The starting design is a 125-residue nanobody that sets all three CDR loops against the strands and nearby loops of a DUF2283 domain-containing protein from Thermoproteota.

Target sequence: MSVKEYRVRDLDKVWFEYDKQNDILYINFGDSTEEADEEFLSENGDVAFRIKEGRIISIMIIGLSTKAGFTVL

Starting nanobody: EVQLVESGGGVVQPGGSLRLSCAASGFTFSKKALYWYRQAAGIERELIAAIFGDGKEYYVDSVKGRFTISRDNSENTMYLQMNSLRAEDTGLYYCARRYPWGRSSARRRSGLVSWGQGTLVTVSS

This is the structural model for those sequences.
């Protein structure tokens, strides 16, 4: 099995959204309105990736508060 | 143009089962994530399940073990099998596609999330 490499562009334009209701952190790169051609969930089921032409355009971290050990009020 | 049409809702007794369908048109279904949300009266829409392009599934705790998400790429349709239904499962069920992720939530930028019209599920004795 080969290891897939994904590239990141626009590191100077990273921005975040936190969905408090679902405890999900979205990490987005650039001001892209690009439609992902691939979306997959990590083996542990806790991180999802949106990919366009081999580039990561956003990351979704599920269960952020549990991973970071804080309580969401 | 992207369209999502939910169906399969109805009235069912507690402990019963229903299977919801979401027919999609206007985009390539494979390799992309699709979501089920529900909305009870007086409450915001909540994410309940997702299926990703690699087939992996995500469920919130309140439905884990009772609901099963699936899809049929040849039919361009997503399903939600709901078993062991409870009164608190009553609500409108929506399928959705996020585009793009992180630019908006349904609450802040509703025009950036594709919603269907919803299908009503009522669980009552």
């Amino acid at each position: 099995m080969s290891v897939k490499e994904y590239r990141v562009r626009d590191l100077d334009k990273v921005w975040f959204e936190y969905d408090k209701q679902n405890d999900i952190l979205y990490i987005n790169f650039g001001d892209s309105t690009e439609e992902a051609d691939e979306e997959f969930l990590s083996e542990n089921g806790d991180v999802a990736f949106r990919i366009k032409e081999g580039r990561i355009i956003s990351i979704m971290i599920i269960g952020l508060s549990t991973k970071a050990g804080f309580t969401v009020l | 143009e992207v369209q999502l049409v939910e169906s399969g809702g109805g009235v069912v007794q507690p402990g019963g089962s229903l299977r919801l369908s979401c027919a999609a048109s206007g985009f390539t279904f494979s390799k992309k994530a699709l979501y089920w949300y529900r909305q009870a009266a007086g409450i915001e829409r909540e994410l309940i399940a997702a299926i990703f392009g690699d087939g992996k599934e995500y469920y919130v705790d309140s439905v884990k073990g009772r609901f099963t998400i699936s899809r049929d790429n040849s039919e361009n349709t997503m399903y939600l099998q709901m078993n062991s239904l409870r009164a608190e499962d009553t609500g409108l069920y929506y399928c959705a596609r996020r585009y793009p992720w992180g630019r908006s939530s349904a609450r802040r930028r509703s025009g950036l999330v594709s919603w269907g019209q919803g299908t009503l599920v009522t669980v009552s004795s």

Numbering is sequential along each chain and follows no antibody scheme. Binder Lys31, Ala33 and Gly53 form backbone hydrogen bonds with target Glu39, while binder Lys32 and Arg97 make salt bridges with target Glu35. In CDR2, Phe52 lies against target Phe40, Leu41 and Ala48, and in CDR3, Trp101 covers target Ala48, Phe49, Arg50 and Met60.

All structures and binding changes here are computed, not measured. Each mutant is made from, and compared with, the best design so far, called the parent.

## A33K in CDR1

A33K reduces predicted binding. The parent's Ala33 nestles against target Glu39 and hydrogen-bonds to it through the backbone. Lysine might seem a natural partner for glutamate, but it cannot be placed reliably, so the site may be too tight for a long side chain.

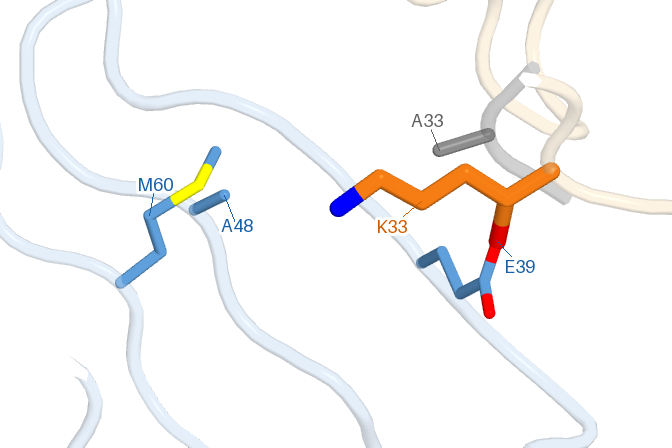
A33K beside target Glu39, Ala48 and Met60, with the old side chain gray, the new one orange and target residues blue. Here and below, any dashes link polar atoms that lie close in one sampled model; only those that persist from model to model count as bonds in the text.

## K32Y in CDR1

The K32Y mutant is a poorer predicted binder. Tyrosine cannot reproduce the salt bridge from Lys32 to target Glu35, and its own position is uncertain. Losing a positive charge beside this acidic stretch is the likely cost.

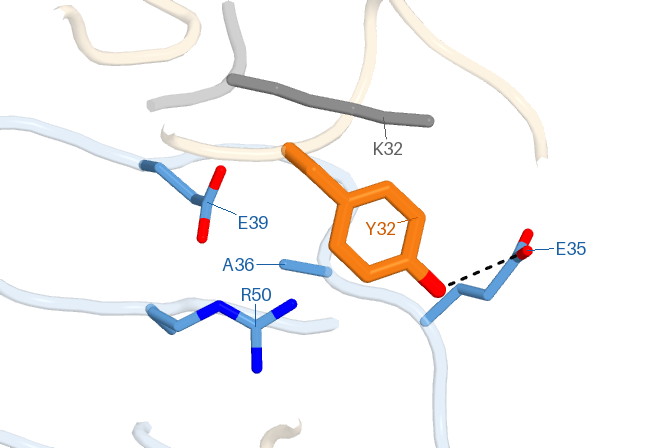
K32Y with target Glu35, Ala36, Glu39 and Arg50.

## P100G in CDR3

P100G improves predicted binding, and this mutant becomes the parent. Proline has no lasting target contact, and glycine only grazes target Ser32 and Arg50. The gains lie elsewhere: binder Tyr99 and Trp101 form backbone hydrogen bonds to target Arg50 and Asn28, respectively, and binder Lys31 meets target Glu38. Removing proline's rigid ring probably lets CDR3 settle against the target.

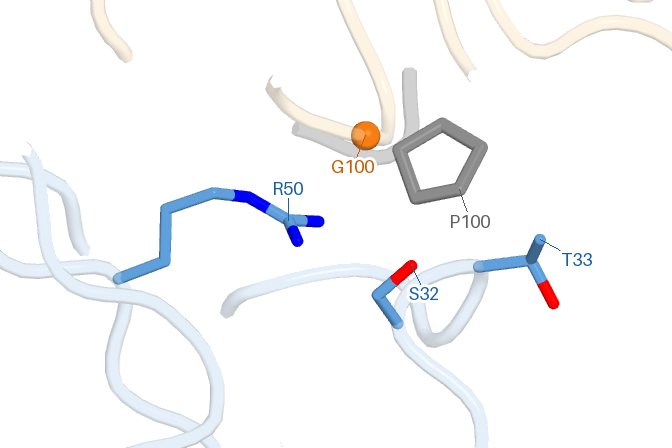
P100G near target Ser32, Thr33 and Arg50.

## L112Q in CDR3

With L112Q the modelled interaction gets stronger, and the replacement is carried forward. Leucine touches target Thr33, whereas glutamine has no regular partner. A polar side chain may suit an exposed position, but the contacts do not explain the gain.

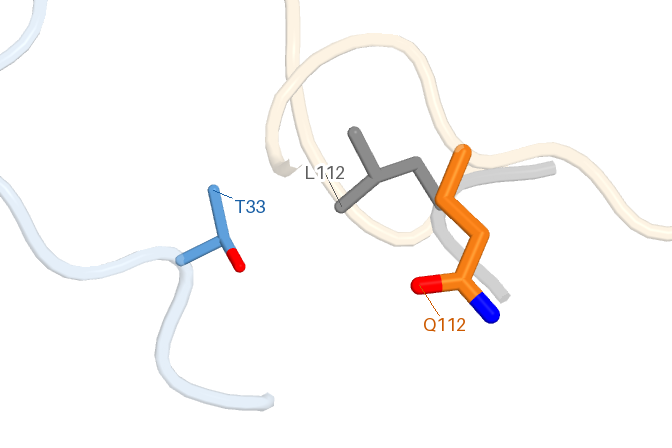
L112Q with target Thr33.

## R103G in CDR3

Predicted binding is essentially unchanged by R103G, so the parent keeps arginine. Both residues make a backbone hydrogen bond to target Glu17, which suggests that the side chain adds little.

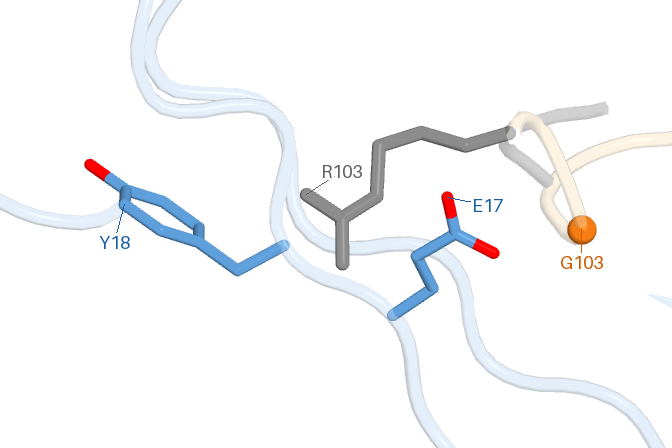
R103G beside target Glu17 and Tyr18.

## R109A in CDR3

R109A is predicted to destabilize the complex. Arg109 rests against target Thr33, a contact alanine does not maintain, and the hydrogen bond from binder Arg98 to target Tyr26 also disappears. The long side chain may help hold CDR3 in position.

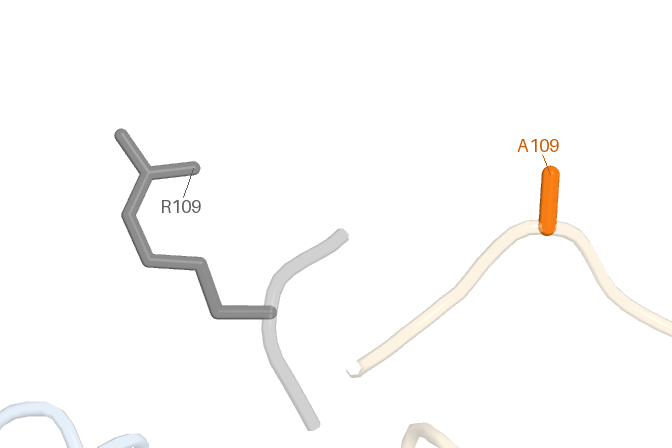
R109A, with the old binder overlaid on the new pose and no target residue near enough to draw.

## F52Y in CDR2

F52Y makes a far poorer predicted binder. Phe52 fits against target Glu39, Phe40, Leu41 and Ala48, but tyrosine retains only Phe40 and Leu41, and binder Arg98 loses its bond to target Tyr26. This largely hydrophobic patch seems to have no comfortable place for the added hydroxyl.

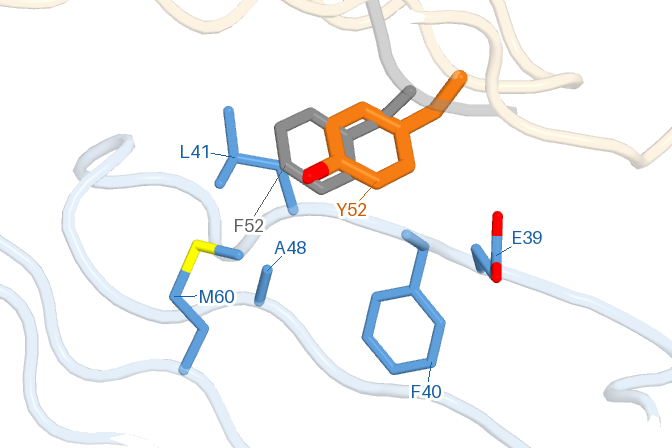
F52Y among target Glu39, Phe40, Leu41, Ala48 and Met60.

## F52K in CDR2

F52K sharply reduces predicted binding. Lysine finds no well-defined position in the patch that the ring occupies, even with target Glu39 nearby. Together with the tyrosine result, this points to a need for a wholly nonpolar side chain.

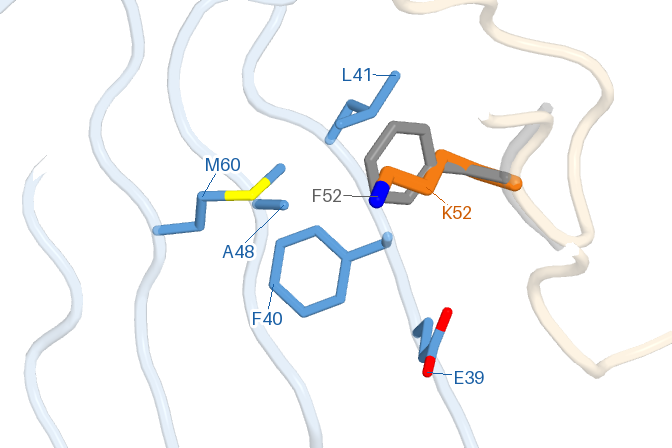
F52K among target Glu39, Phe40, Leu41, Ala48 and Met60.

## R98P in CDR3

The modelled interaction gets weaker with R98P. Arg98 leans on target Tyr26 and hydrogen-bonds to it, while proline merely brushes target Arg50. Binder Trp101 also loses its backbone bond to target Asn28, perhaps because proline distorts the loop. New contacts from binder Tyr35 to target Glu39 and binder Val60 to target Asn22 do not compensate.

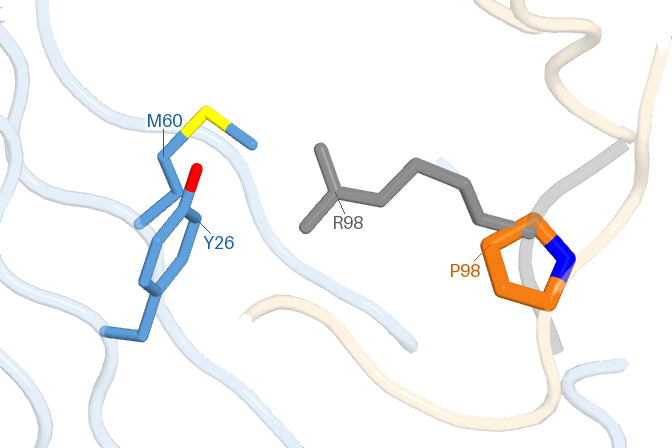
R98P with target Tyr26 and Met60.

## A33G in CDR1

A33G is predicted to destabilize the complex severely. The backbone hydrogen bond to target Glu39 survives, but alanine's snug fit against that residue is gone, as is the contact between binder Lys32 and target Asp37. Since lysine also fares poorly, a methyl group may be just enough to fill the space and steady the loop.

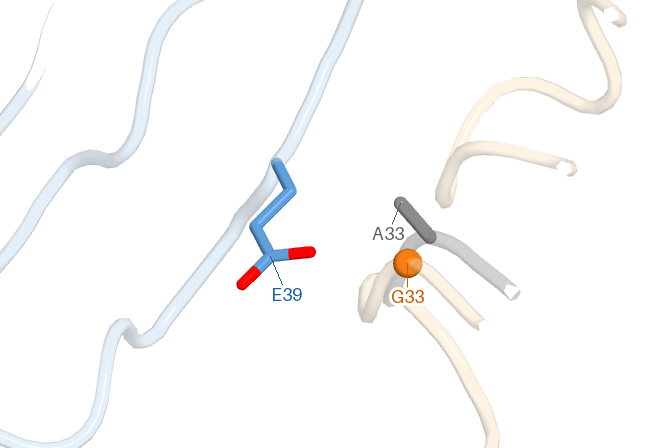
A33G beside target Glu39.

## G100E in CDR3

G100E leaves predicted binding about the same, and glycine stays. Where glycine skims target Arg50, glutamate touches target Ser32 and hydrogen-bonds to it, to no net benefit. That two such different residues do equally well suggests the earlier gain comes from removing proline.

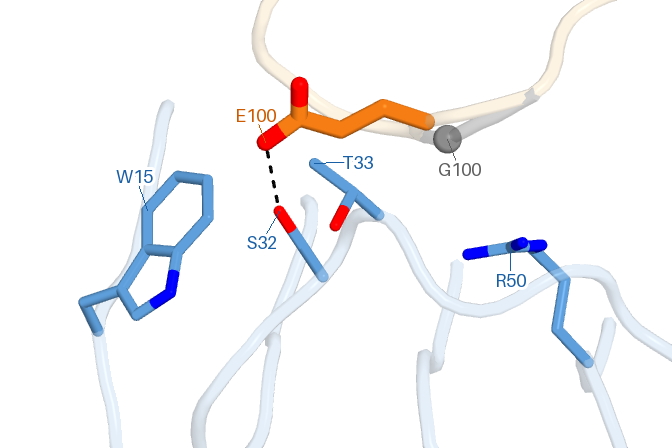
G100E with target Trp15, Ser32, Thr33 and Arg50.

## A106N in CDR3

The A106N mutant is about as good a predicted binder as the parent and is not adopted. Alanine has no consistent target contact, while asparagine hydrogen-bonds to target Glu17. That bond may do little more than replace bonds to water.

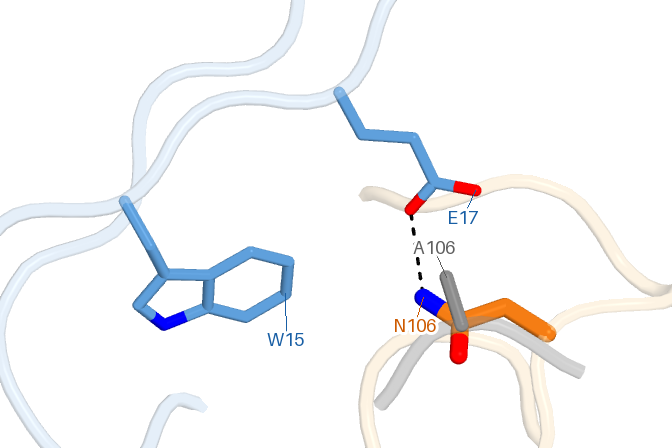
A106N near target Trp15 and Glu17.

## D54N in CDR2

D54N gives a better predicted binder, which becomes the parent. Asparagine keeps aspartate's contact with target Phe40 and adds a hydrogen bond to the backbone of target Leu41, although binder Lys56 loses touch with target Ser42. The amide can donate a hydrogen bond where the carboxylate cannot, and shedding a negative charge may also help beside this acidic strand.

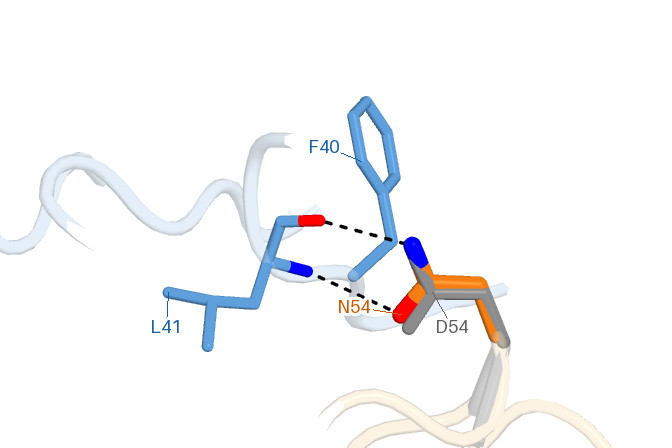
D54N beside target Phe40 and Leu41.

## R108S in CDR3

The modelled interaction holds steady with R108S, so the parent stands. Arginine lies against target Trp15, and serine makes no persistent contact. Arginine often pairs well with aromatic rings, but this particular pairing appears dispensable.

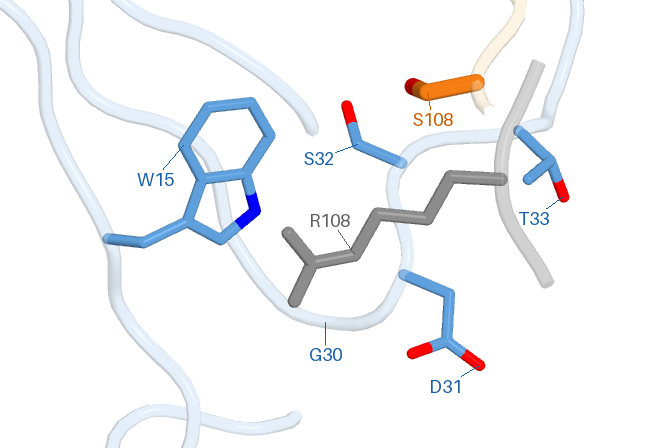
R108S with target Trp15 and Gly30 through Thr33.

## R98M in CDR3

Predicted binding is reduced by R98M. Methionine gives up arginine's hydrogen bond to target Tyr26 and only just reaches target Glu39. Binder Glu46 gains a bond to target Gln21, and binder Tyr58 a contact with target Ile24, without making up the difference. Both proline and methionine forfeit the Tyr26 bond, so it probably matters.

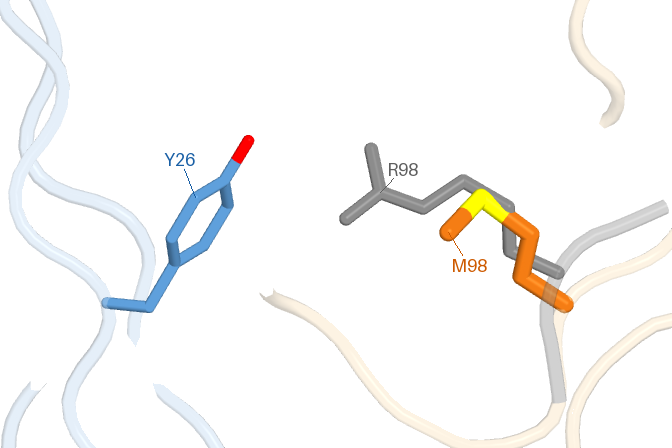
R98M with target Tyr26.

## R103M in CDR3

R103M has no clear effect on predicted binding and is not kept. Arginine makes only glancing contact with target Glu17 in this parent, while methionine forms a backbone bond to it and lies along both it and target Asp19. As with glycine, the side chain seems to matter little.

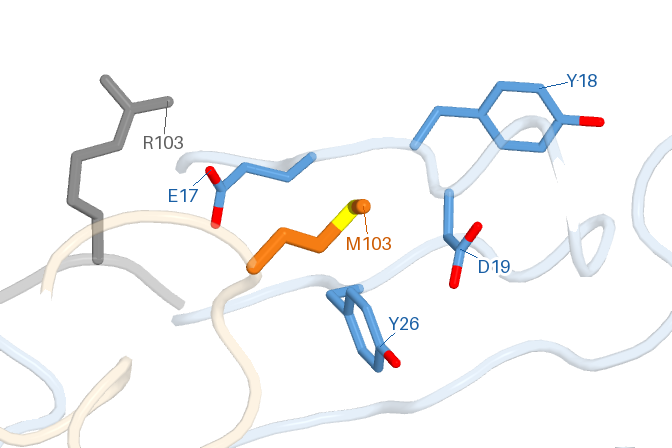
R103M near target Glu17, Tyr18, Asp19 and Tyr26, with the old binder overlaid on the new pose.

## W101N in CDR3

With W101N the modelled interaction gets much weaker. Trp101 now spans target Tyr26, Ala48, Phe49, Arg50, Ser58, Ile59 and Met60, with a backbone bond to Asn28. Asparagine instead sits by target Asn28 and Ser32, bonding to the backbones of Ser32 and Ile57.

The nanobody shifts, and its Arg98 and Gly100 gain backbone bonds to target Arg50. However, binder Lys32 leaves target Asp37, and binder Arg97 loses its salt bridge, which in this parent is with target Glu39. Extra hydrogen bonds apparently cannot replace the broad ring.

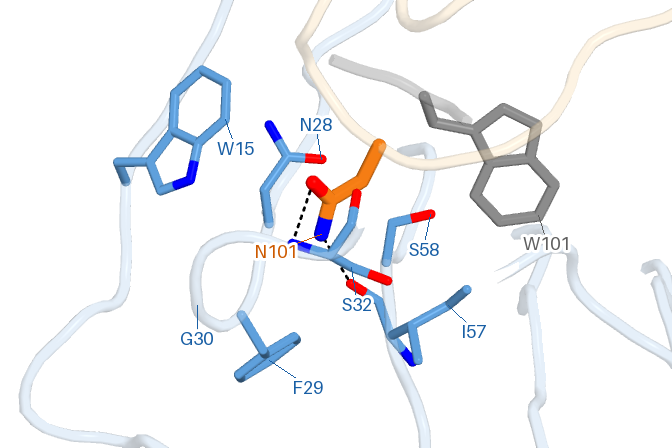
W101N with target residues including Asn28, Ser32 and Ile57, and the old binder overlaid on the new pose.

## W101M in CDR3

The W101M mutant is a much poorer predicted binder. Methionine preserves the backbone bond to target Asn28 and still touches target Tyr26, Arg50, Ser58 and Met60, but misses Ala48, Phe49 and Ile59. Hydrophobicity alone seems insufficient without tryptophan's size and flat shape.

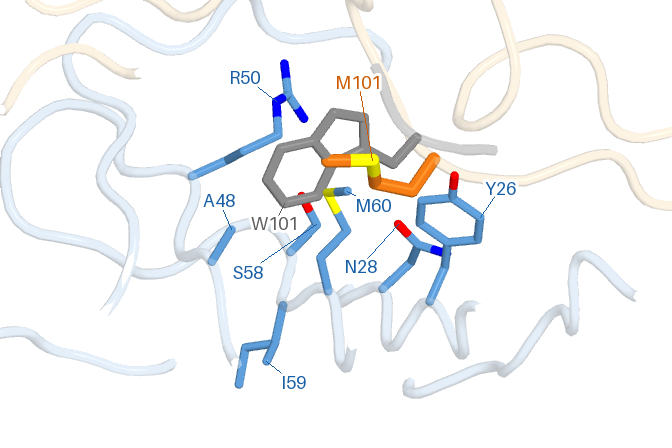
W101M among target Tyr26, Asn28, Ala48, Arg50, Ser58, Ile59 and Met60.

## Y58S in CDR2

Y58S leaves predicted binding roughly unchanged, and tyrosine stays. The ring rests on target Ile62, whereas serine makes only faint contact with target Leu41 and Ile62. This aromatic residue appears to contribute little.

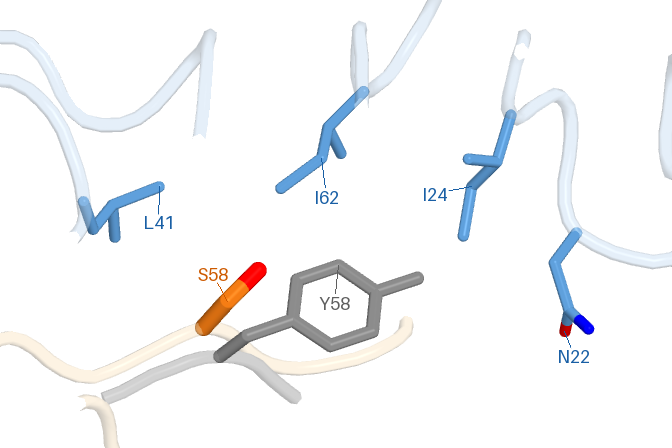
Y58S near target Asn22, Ile24, Leu41 and Ile62.

## What the predictions favor

The best design combines P100G, L112Q and D54N. It is a far better predicted binder than the start, though its interface is modelled with only moderate confidence.

Final nanobody: EVQLVESGGGVVQPGGSLRLSCAASGFTFSKKALYWYRQAAGIERELIAAIFGNGKEYYVDSVKGRFTISRDNSENTMYLQMNSLRAEDTGLYYCARRYGWGRSSARRRSGQVSWGQGTLVTVSS

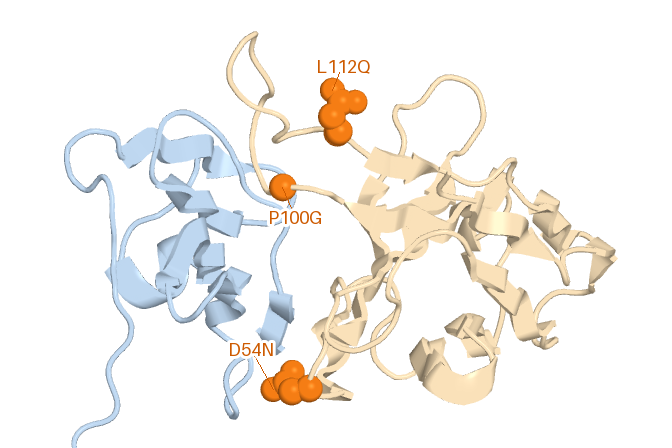
The final complex, with the target pale blue, the binder pale orange and side chains that differ from the start as orange spheres.

The predictions favor a binder built on two aromatic residues: tryptophan at 101, spread across the target strands around Ala48 to Arg50 and Ser58 to Met60, and phenylalanine at 52, against target Phe40, Leu41 and Ala48. Along the target's acidic stretch, they favor alanine at 33 beside Glu39, lysine at 32 for Glu35, and neutral asparagine at 54 to bond with the Leu41 backbone. In CDR3 they prefer arginine at 98 for target Tyr26, arginine at 109, and glutamine over leucine at 112.

Binder positions 58, 103, 106 and 108 tolerate the replacements tried, so gaining or losing a contact need not change predicted binding. The predictions argue against proline at 98 or 100, a hydroxyl or charge at 52, glycine or a long side chain at 33, and a smaller residue in place of Trp101.